Q: The target is a LAGLIDADG domain-containing homing endonuclease protein from the DPANN group.

Its sequence: MRIEIDQSGKIESYINTIIAFRNGEQFSVLLDRKTKNEIITNYRGKYKDIIYRLFAICIFYCIKTYLDKTQKIIIDIEYKGREKDIKKHLLRFIWRVKPNFNKDIIQFDIIGKKSRAHRLAYQTFIGKLAPNRILTKKEVEELL

The starting minibinder: MSEEEEEREEESLEIIRRFRERMERLVRRFERGEISKEEFYERIQRITERAVERLMERGGDDDEFLEMVFRILEEMIERVAEIERKRRRRKQ

Co-folded model of the target and the binder:
Amino acid sequence: MRIEIDQSGKIESYINTIIAFRNGEQFSVLLDRKTKNEIITNYRGKYKDIIYRLFAICIFYCIKTYLDKTQKIIIDIEYKGREKDIKKHLLRFIWRVKPNFNKDIIQFDIIGKKSRAHRLAYQTFIGKLAPNRILTKKEVEELL
Amino acid sequence: MSEEEEEREEESLEIIRRFRERMERLVRRFERGEISKEEFYERIQRITERAVERLMERGGDDDEFLEMVFRILEEMIERVAEIERKRRRRKQ
């Protein structure tokens, strides 16, 4: 299975963030604005890369249960120039649960705005669809 | 372009124009201290949700219009962030 990951609501934007894919199967993750903004405020002094850590954390929870089914993961380029940092954090999380995961499965590219992932993220953002997972502060802090 | 397609495009652009106007009013209210940061972010999210819903009801499957809405949202969020940065510098 090939997964394309897209988002609605940038991590740093103070609004809700949705991370989603829809490629045969579908999954969406919500990091609500209150939880997100609290974490950024509390940890920005400790982690200068907190934005990219949160992006990777959201992606991990989005793909966690699909890792064995997946041969390719394309993450939309949202933070140009930070792809290596995001991939490093994401692989750190993945390797804890799947030590043999091939790092080359994860790639970054521009995903068109007509993608099913983009539409799922929008529909979840506006409340038309319920997210499959709502991240808690504890779940996010476990991976920081 | 057919007359029906032209009319749908005009309706979508009008939805976006009204959306921008509402967002700009909220930024001004925040700048004047009339609403809190929390209330601003809650309201702009609801207003964005309504605009996207209306676009989708009108056959707005065209991601160009949806992207316009989110670009305006990002612009307004950046303006509020700049207002907050100016307030913090003045207090130092």

A: All structures and outcomes here come from a computational model and remain unverified by experiment.

Q: With the starting binder as the reference, what do Q45A in helix 2 and D61N in a loop do?

A: The modelled interface deteriorates, so the start remains the reference. Neither design settles reliably on the target, leaving no contacts to explain the difference.

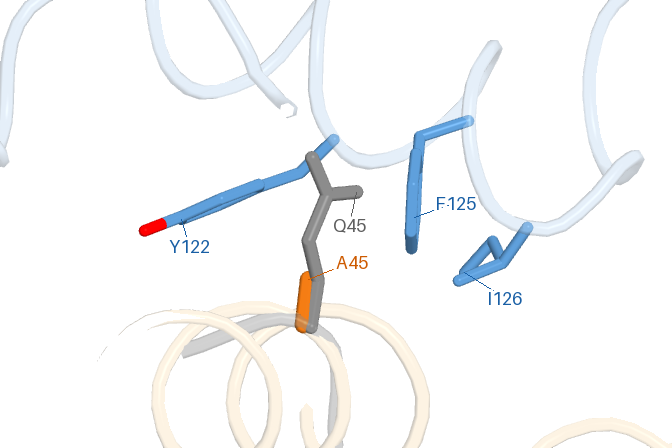
Q45A (old side chain gray, new orange) near the target's Tyr122, Phe125 and Ile126 (blue), with the old binder laid onto the new pose. Throughout, dashed lines are the polar contacts of just the one model drawn; the description keeps to bonds found in a majority of the models.

Q: And T48M, in helix 2?

A: It improves the modelled interface and becomes the reference. The binder now finds a definite placement, with Met48 against the target's Phe125 and Ile126. A long, nonpolar side chain probably suits this greasy patch better than short, polar threonine.

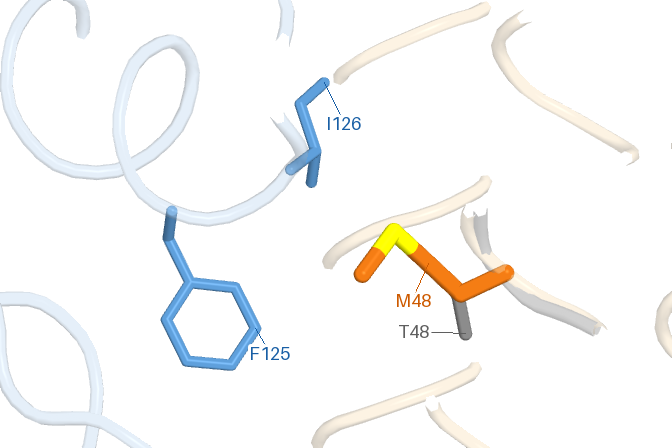
T48M beside the target's Phe125 and Ile126, with the old binder laid onto the new pose.

Q: What about E67L with F70Y, in helix 3?

A: The modelled interface improves, and both are kept. Leu67 lies against the target's Tyr122 as glutamate did, but without a charge. Tyr70 retains the ring's packing on the target's Ser8, Tyr122, Phe125 and Ile126, and adds a hydrogen bond to Ser8. Either could account for the gain.

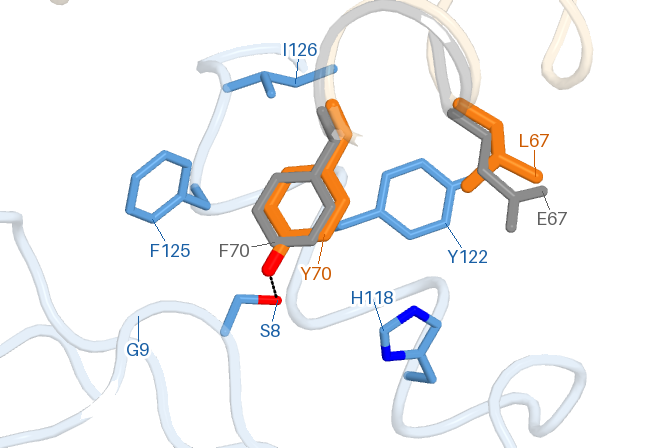
E67L and F70Y among the target's Ser8, Tyr122, Phe125 and Ile126.

Q: Does S2N, in the binder's opening loop, matter?

A: The modelled interface is essentially unchanged, and the reference stays. Neither serine nor asparagine holds a contact with the target.

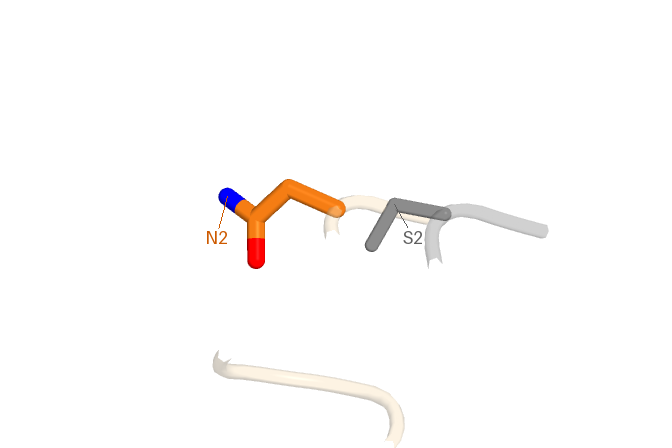
S2N, with no target residue close enough to draw.

Q: How do Y41K and E42L fare in helix 2?

A: The modelled interface deteriorates sharply, and both are dropped. The binder's Tyr41 rested on the target's Tyr14 and Ile15, while its Glu42 formed a salt bridge with Arg33. Without the ring and the acid, the model cannot place the binder reliably.

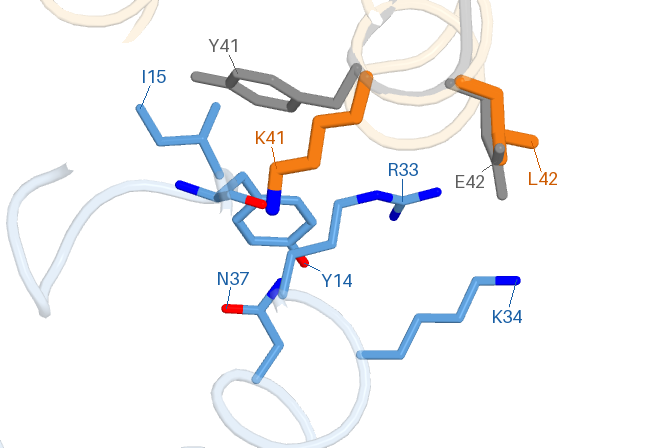
Y41K and E42L laid onto the earlier pose, near the target's Tyr14, Ile15 and Arg33.

Q: And Y41W alone?

A: The modelled interface holds about level, so tyrosine stays. Tryptophan covers the target's Tyr14 and Ile15 and also reaches Arg33, suggesting that either ring can serve.

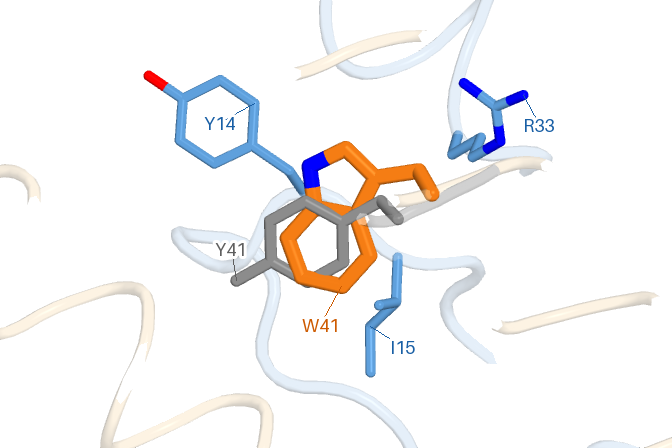
Y41W beside the target's Tyr14, Ile15 and Arg33.

Q: What follows from E42R in helix 2 with D63K in helix 3?

A: A steep deterioration of the modelled interface, so neither is kept. The binder's Glu42 paired with the target's Arg33, and its Asp63 paired with Arg119 and hydrogen-bonded to Gln123. Positive charges would probably repel those arginines, and no dependable pose remains.

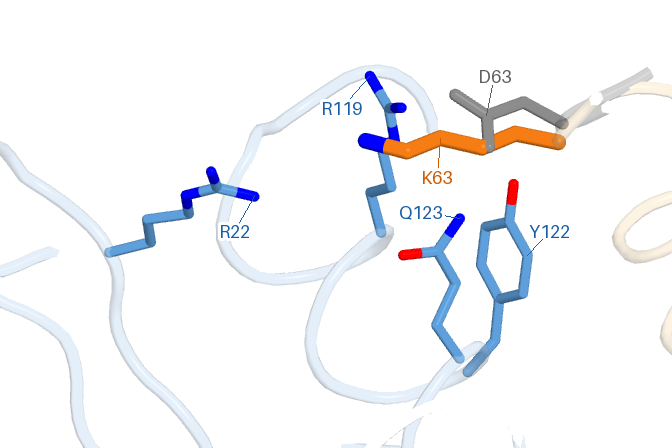
D63K laid onto the earlier pose, near the target's Arg119, Tyr122 and Gln123.

Q: What about E4S in helix 1 with V52A in helix 2?

A: This pair improves the modelled interface and is carried forward. Position 4 has no lasting contact, and Ala52 touches the target's Ile126 as valine did. The target's Lys128 trades the binder's Asp61 for salt bridges with Asp62 and Asp63, perhaps because alanine lets the helices settle differently.

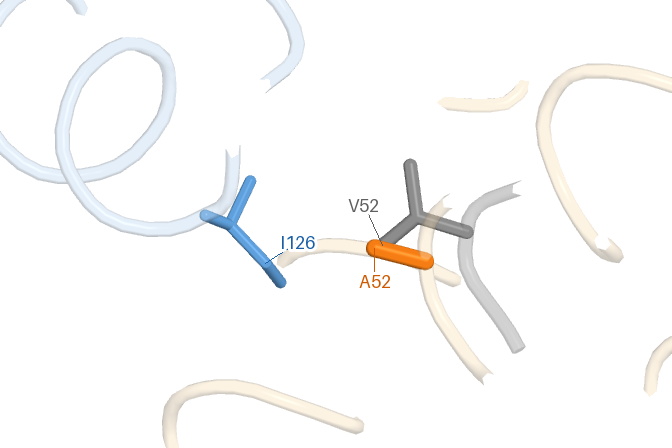
V52A beside the target's Ile126.

Q: Suppose Y41W comes with D63L?

A: The modelled interface deteriorates badly, and the reference stands. The pose becomes uncertain. Leucine cannot reproduce Asp63's salt bridges to the target's Arg119 and Lys128 or its hydrogen bond to Gln123. Since Y41W alone was tolerated earlier, D63L is the likelier cause.

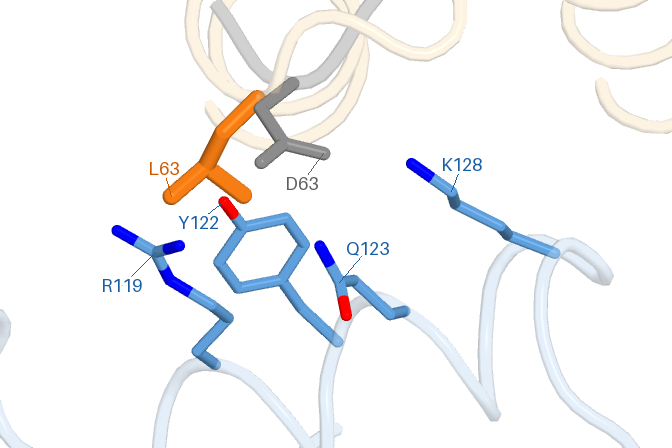
D63L laid onto the earlier pose, near the target's Arg119, Gln123 and Lys128.

Q: And L67R with Y70F, in helix 3?

A: Both are discarded, as the modelled interface deteriorates greatly. Arg67 still lies on the target's Tyr122 and gains a hydrogen bond to the Lys113 backbone, while Phe70 packs much as tyrosine did. However, the binder's Asp62, Asp63 and Leu66 lose the target's Lys128. Extra positive charge may sit poorly on this basic surface.

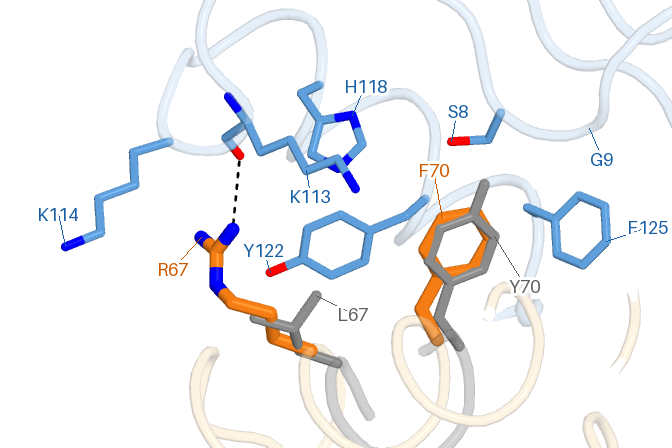
L67R and Y70F near the target's Ser8, Lys113, Tyr122 and Phe125.

Q: What does M48A do in helix 2?

A: It makes the modelled interface deteriorate, so methionine stays. Alanine no longer reaches the target's Phe125 and Ile126. New packing by the binder's Glu38 on Tyr14 and Gln45 on Phe125 apparently cannot compensate.

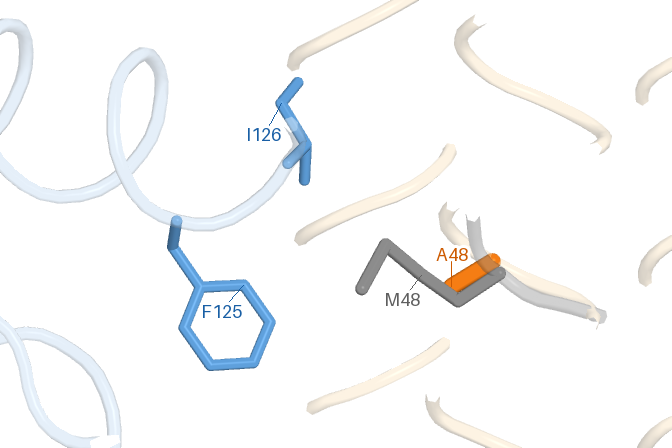
M48A beside the target's Phe125 and Ile126.

Q: How about Y70R with R71T, in helix 3?

A: The modelled interface deteriorates severely, and the reference is retained. Arg70 hydrogen-bonds to the target's Ser8 and His118 and still touches Tyr122, but gives up the ring's packing on Phe125. Thr71 loses Arg71's hydrogen bond to His118. The new polar contacts seem a poor exchange, though the replacements cannot be separated.

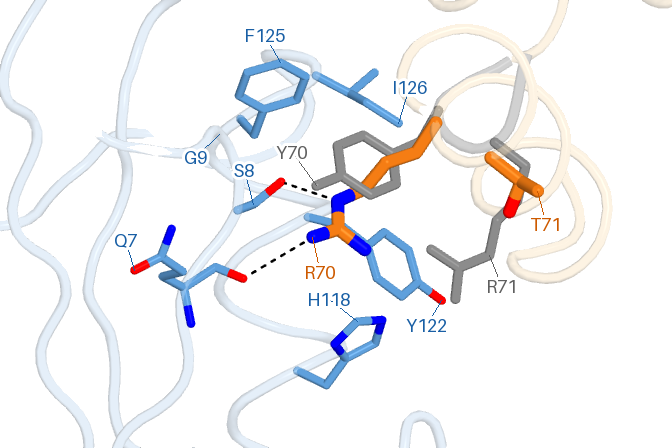
Y70R and R71T near the target's Ser8, His118, Tyr122 and Phe125.

Q: And D63N with L66H, in the same helix?

A: The modelled interface suffers a large deterioration, so neither survives. Uncharged Asn63 merely rests on the target's Arg119, losing the salt bridges and the bond to Gln123. His66 hydrogen-bonds to the target's Tyr122, leaving leucine's place on Ile126 and Lys128. The binder shifts, and its Leu67 loses Tyr122 while its Tyr70 loses Phe125.

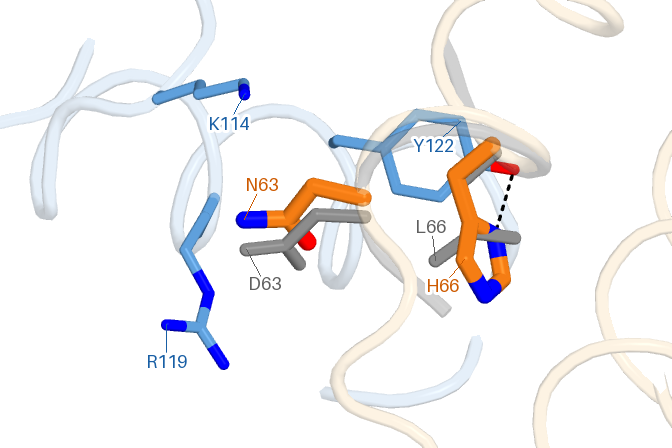
D63N and L66H near the target's Lys114, Arg119 and Tyr122, with the old binder laid onto the new pose.

Q: What does D62E change in helix 3?

A: Very little in the modelled interface, so aspartate remains. Both acids form a salt bridge with the target's Lys128, which appears to accept either length.

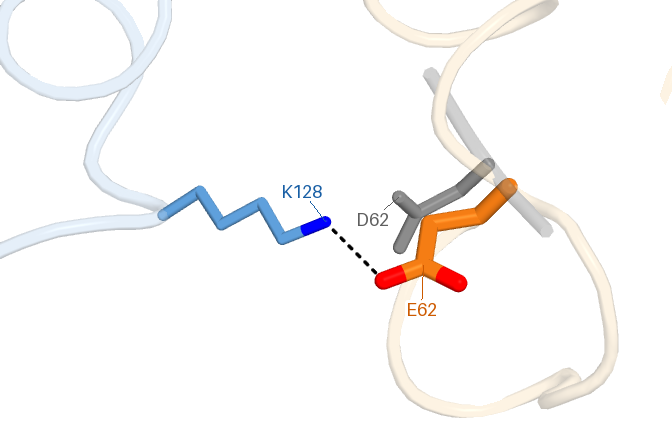
D62E beside the target's Lys128.

Q: What about E49R in helix 2 with R71E in helix 3?

A: Together they improve the modelled interface and enter the reference. Arg49 only grazes the target's Ile126, where glutamate had no stable contact. Arg71 hydrogen-bonded to the target's His118 but sat near the like-charged Lys113, which Glu71 just brushes. Relief of that repulsion is a plausible explanation.

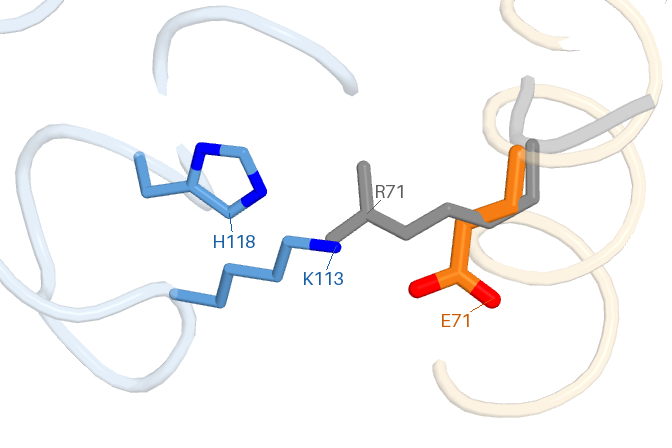
R71E near the target's Lys113 and His118.

Q: And R17A in helix 1 with Q45E in helix 2?

A: The modelled interface improves, and both are adopted. Position 17 makes no persistent contact either way. Glu45 turns glutamine's hydrogen bond with the target's Arg33 into a salt bridge, the more evident source of the gain, though it is not tested alone.

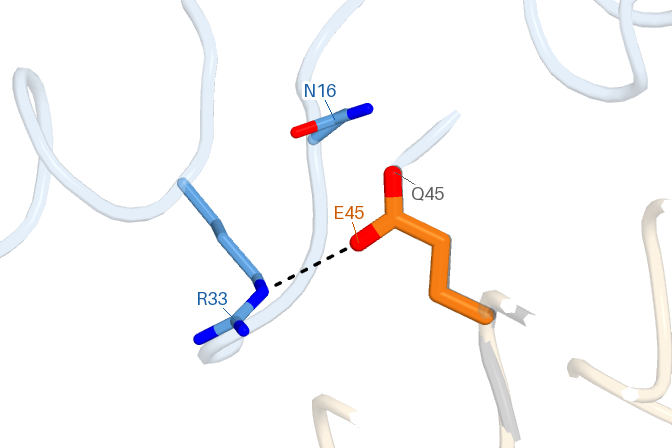
Q45E near the target's Asn16 and Arg33.

Q: How do E38Q and E45M fare in helix 2?

A: They make the modelled interface deteriorate drastically and are set aside. Both glutamates formed salt bridges with the target's Arg33. Gln38 holds no contact, and Met45 lies on the target's Ile15, Asn16 and Phe125, packing that seemingly cannot replace the charge pairing.

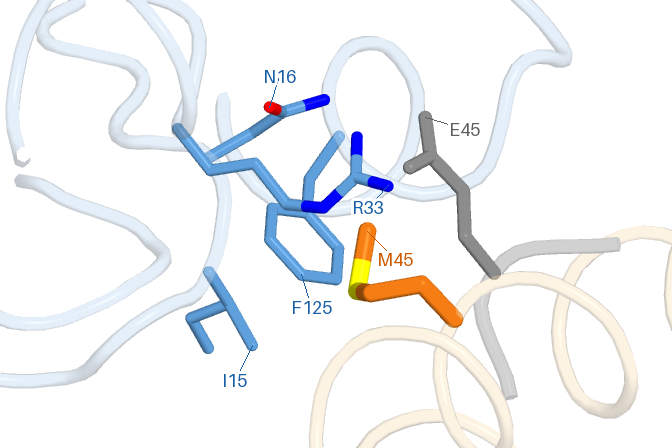
E45M among the target's Ile15, Asn16, Arg33 and Phe125.

Q: What about E9R in helix 1 with I77V in helix 3?

A: The modelled interface improves, making this the reference. Position 9 has no regular partner, and Val77 meets the target's Ile15 as isoleucine did. The binder's Leu66 loses Lys128 and its Tyr70 loses the hydrogen bond to Ser8, so the contacts do not explain the gain.

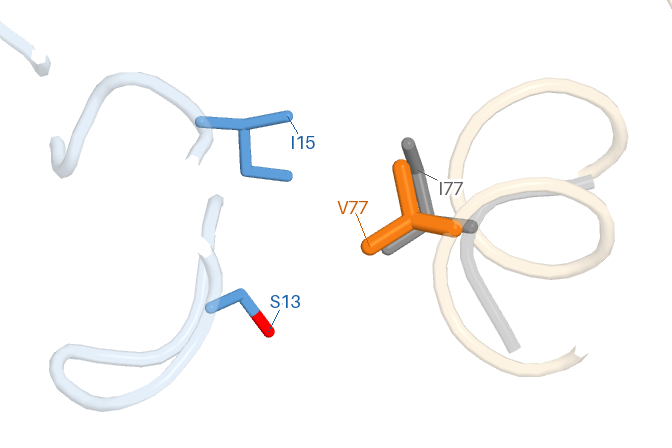
I77V near the target's Ser13 and Ile15.

Q: And Y41W in helix 2 with D63Y in helix 3?

A: The modelled interface deteriorates heavily, and both are dropped. Trp41 keeps the target's Tyr14 and Ile15 but not Arg33. Tyr63 hydrogen-bonds to the target's His118 and Lys113 backbone, yet forfeits the salt bridge to Arg119 and the bonds to Tyr122 and Gln123. The binder's Asp62 also loses Lys128. Given tryptophan's earlier tolerance, losing aspartate probably matters more.

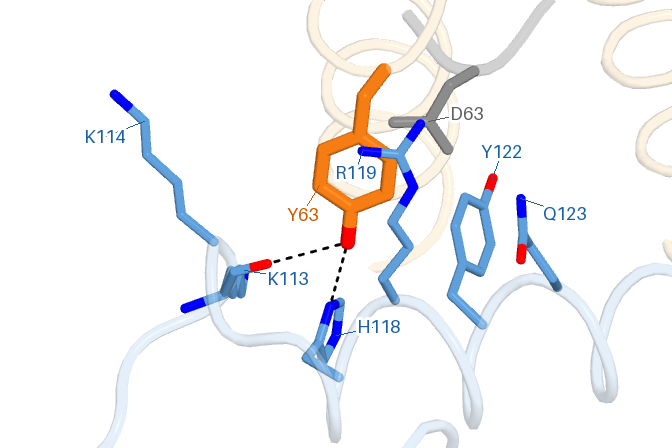
D63Y among the target's Lys113, His118, Arg119, Tyr122 and Gln123.

Q: Which design is best overall?

A: The reference reached with E9R and I77V, which also carries E4S, R17A, Q45E, T48M, E49R, V52A, E67L, F70Y and R71E. Its modelled interface is confidently placed and greatly improved over the start.

Its sequence: MSESEEERREESLEIIARFRERMERLVRRFERGEISKEEFYERIERIMRRAAERLMERGGDDDEFLLMVYEILEEMVERVAEIERKRRRRKQ

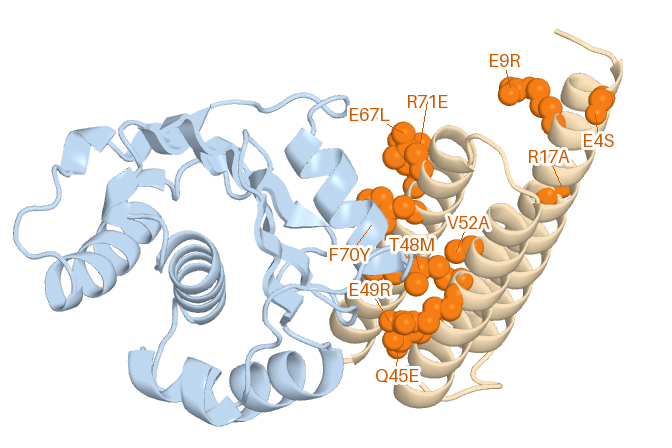
The final complex, with the target pale blue, the binder pale orange and side chains that differ from the start as orange spheres.

Q: What does this target want from a binder?

A: The predictions favor nonpolar packing bordered by acids, presented by helices 2 and 3. The target's Tyr122, Phe125 and Ile126 are covered by the binder's Met48, Ala52, Leu66, Leu67 and Tyr70. Position 48 does best with a long hydrophobic side chain, and 70 appears to need a ring. The target's Tyr14 and Ile15 take an aromatic residue at binder position 41, with Leu73 and Val77 also on Ile15.

Around these patches, the model favors binder acids at 38 and 45 for the target's Arg33, at 62 for Lys128, at 63 for Arg119 and at 71 for Lys113. Every variant replacing Asp63 fares far worse, although each includes another replacement. The predictions argue against removing these acids, putting positive charges opposite the target's basic residues, shrinking Met48, or giving up packing and salt bridges for extra hydrogen bonds.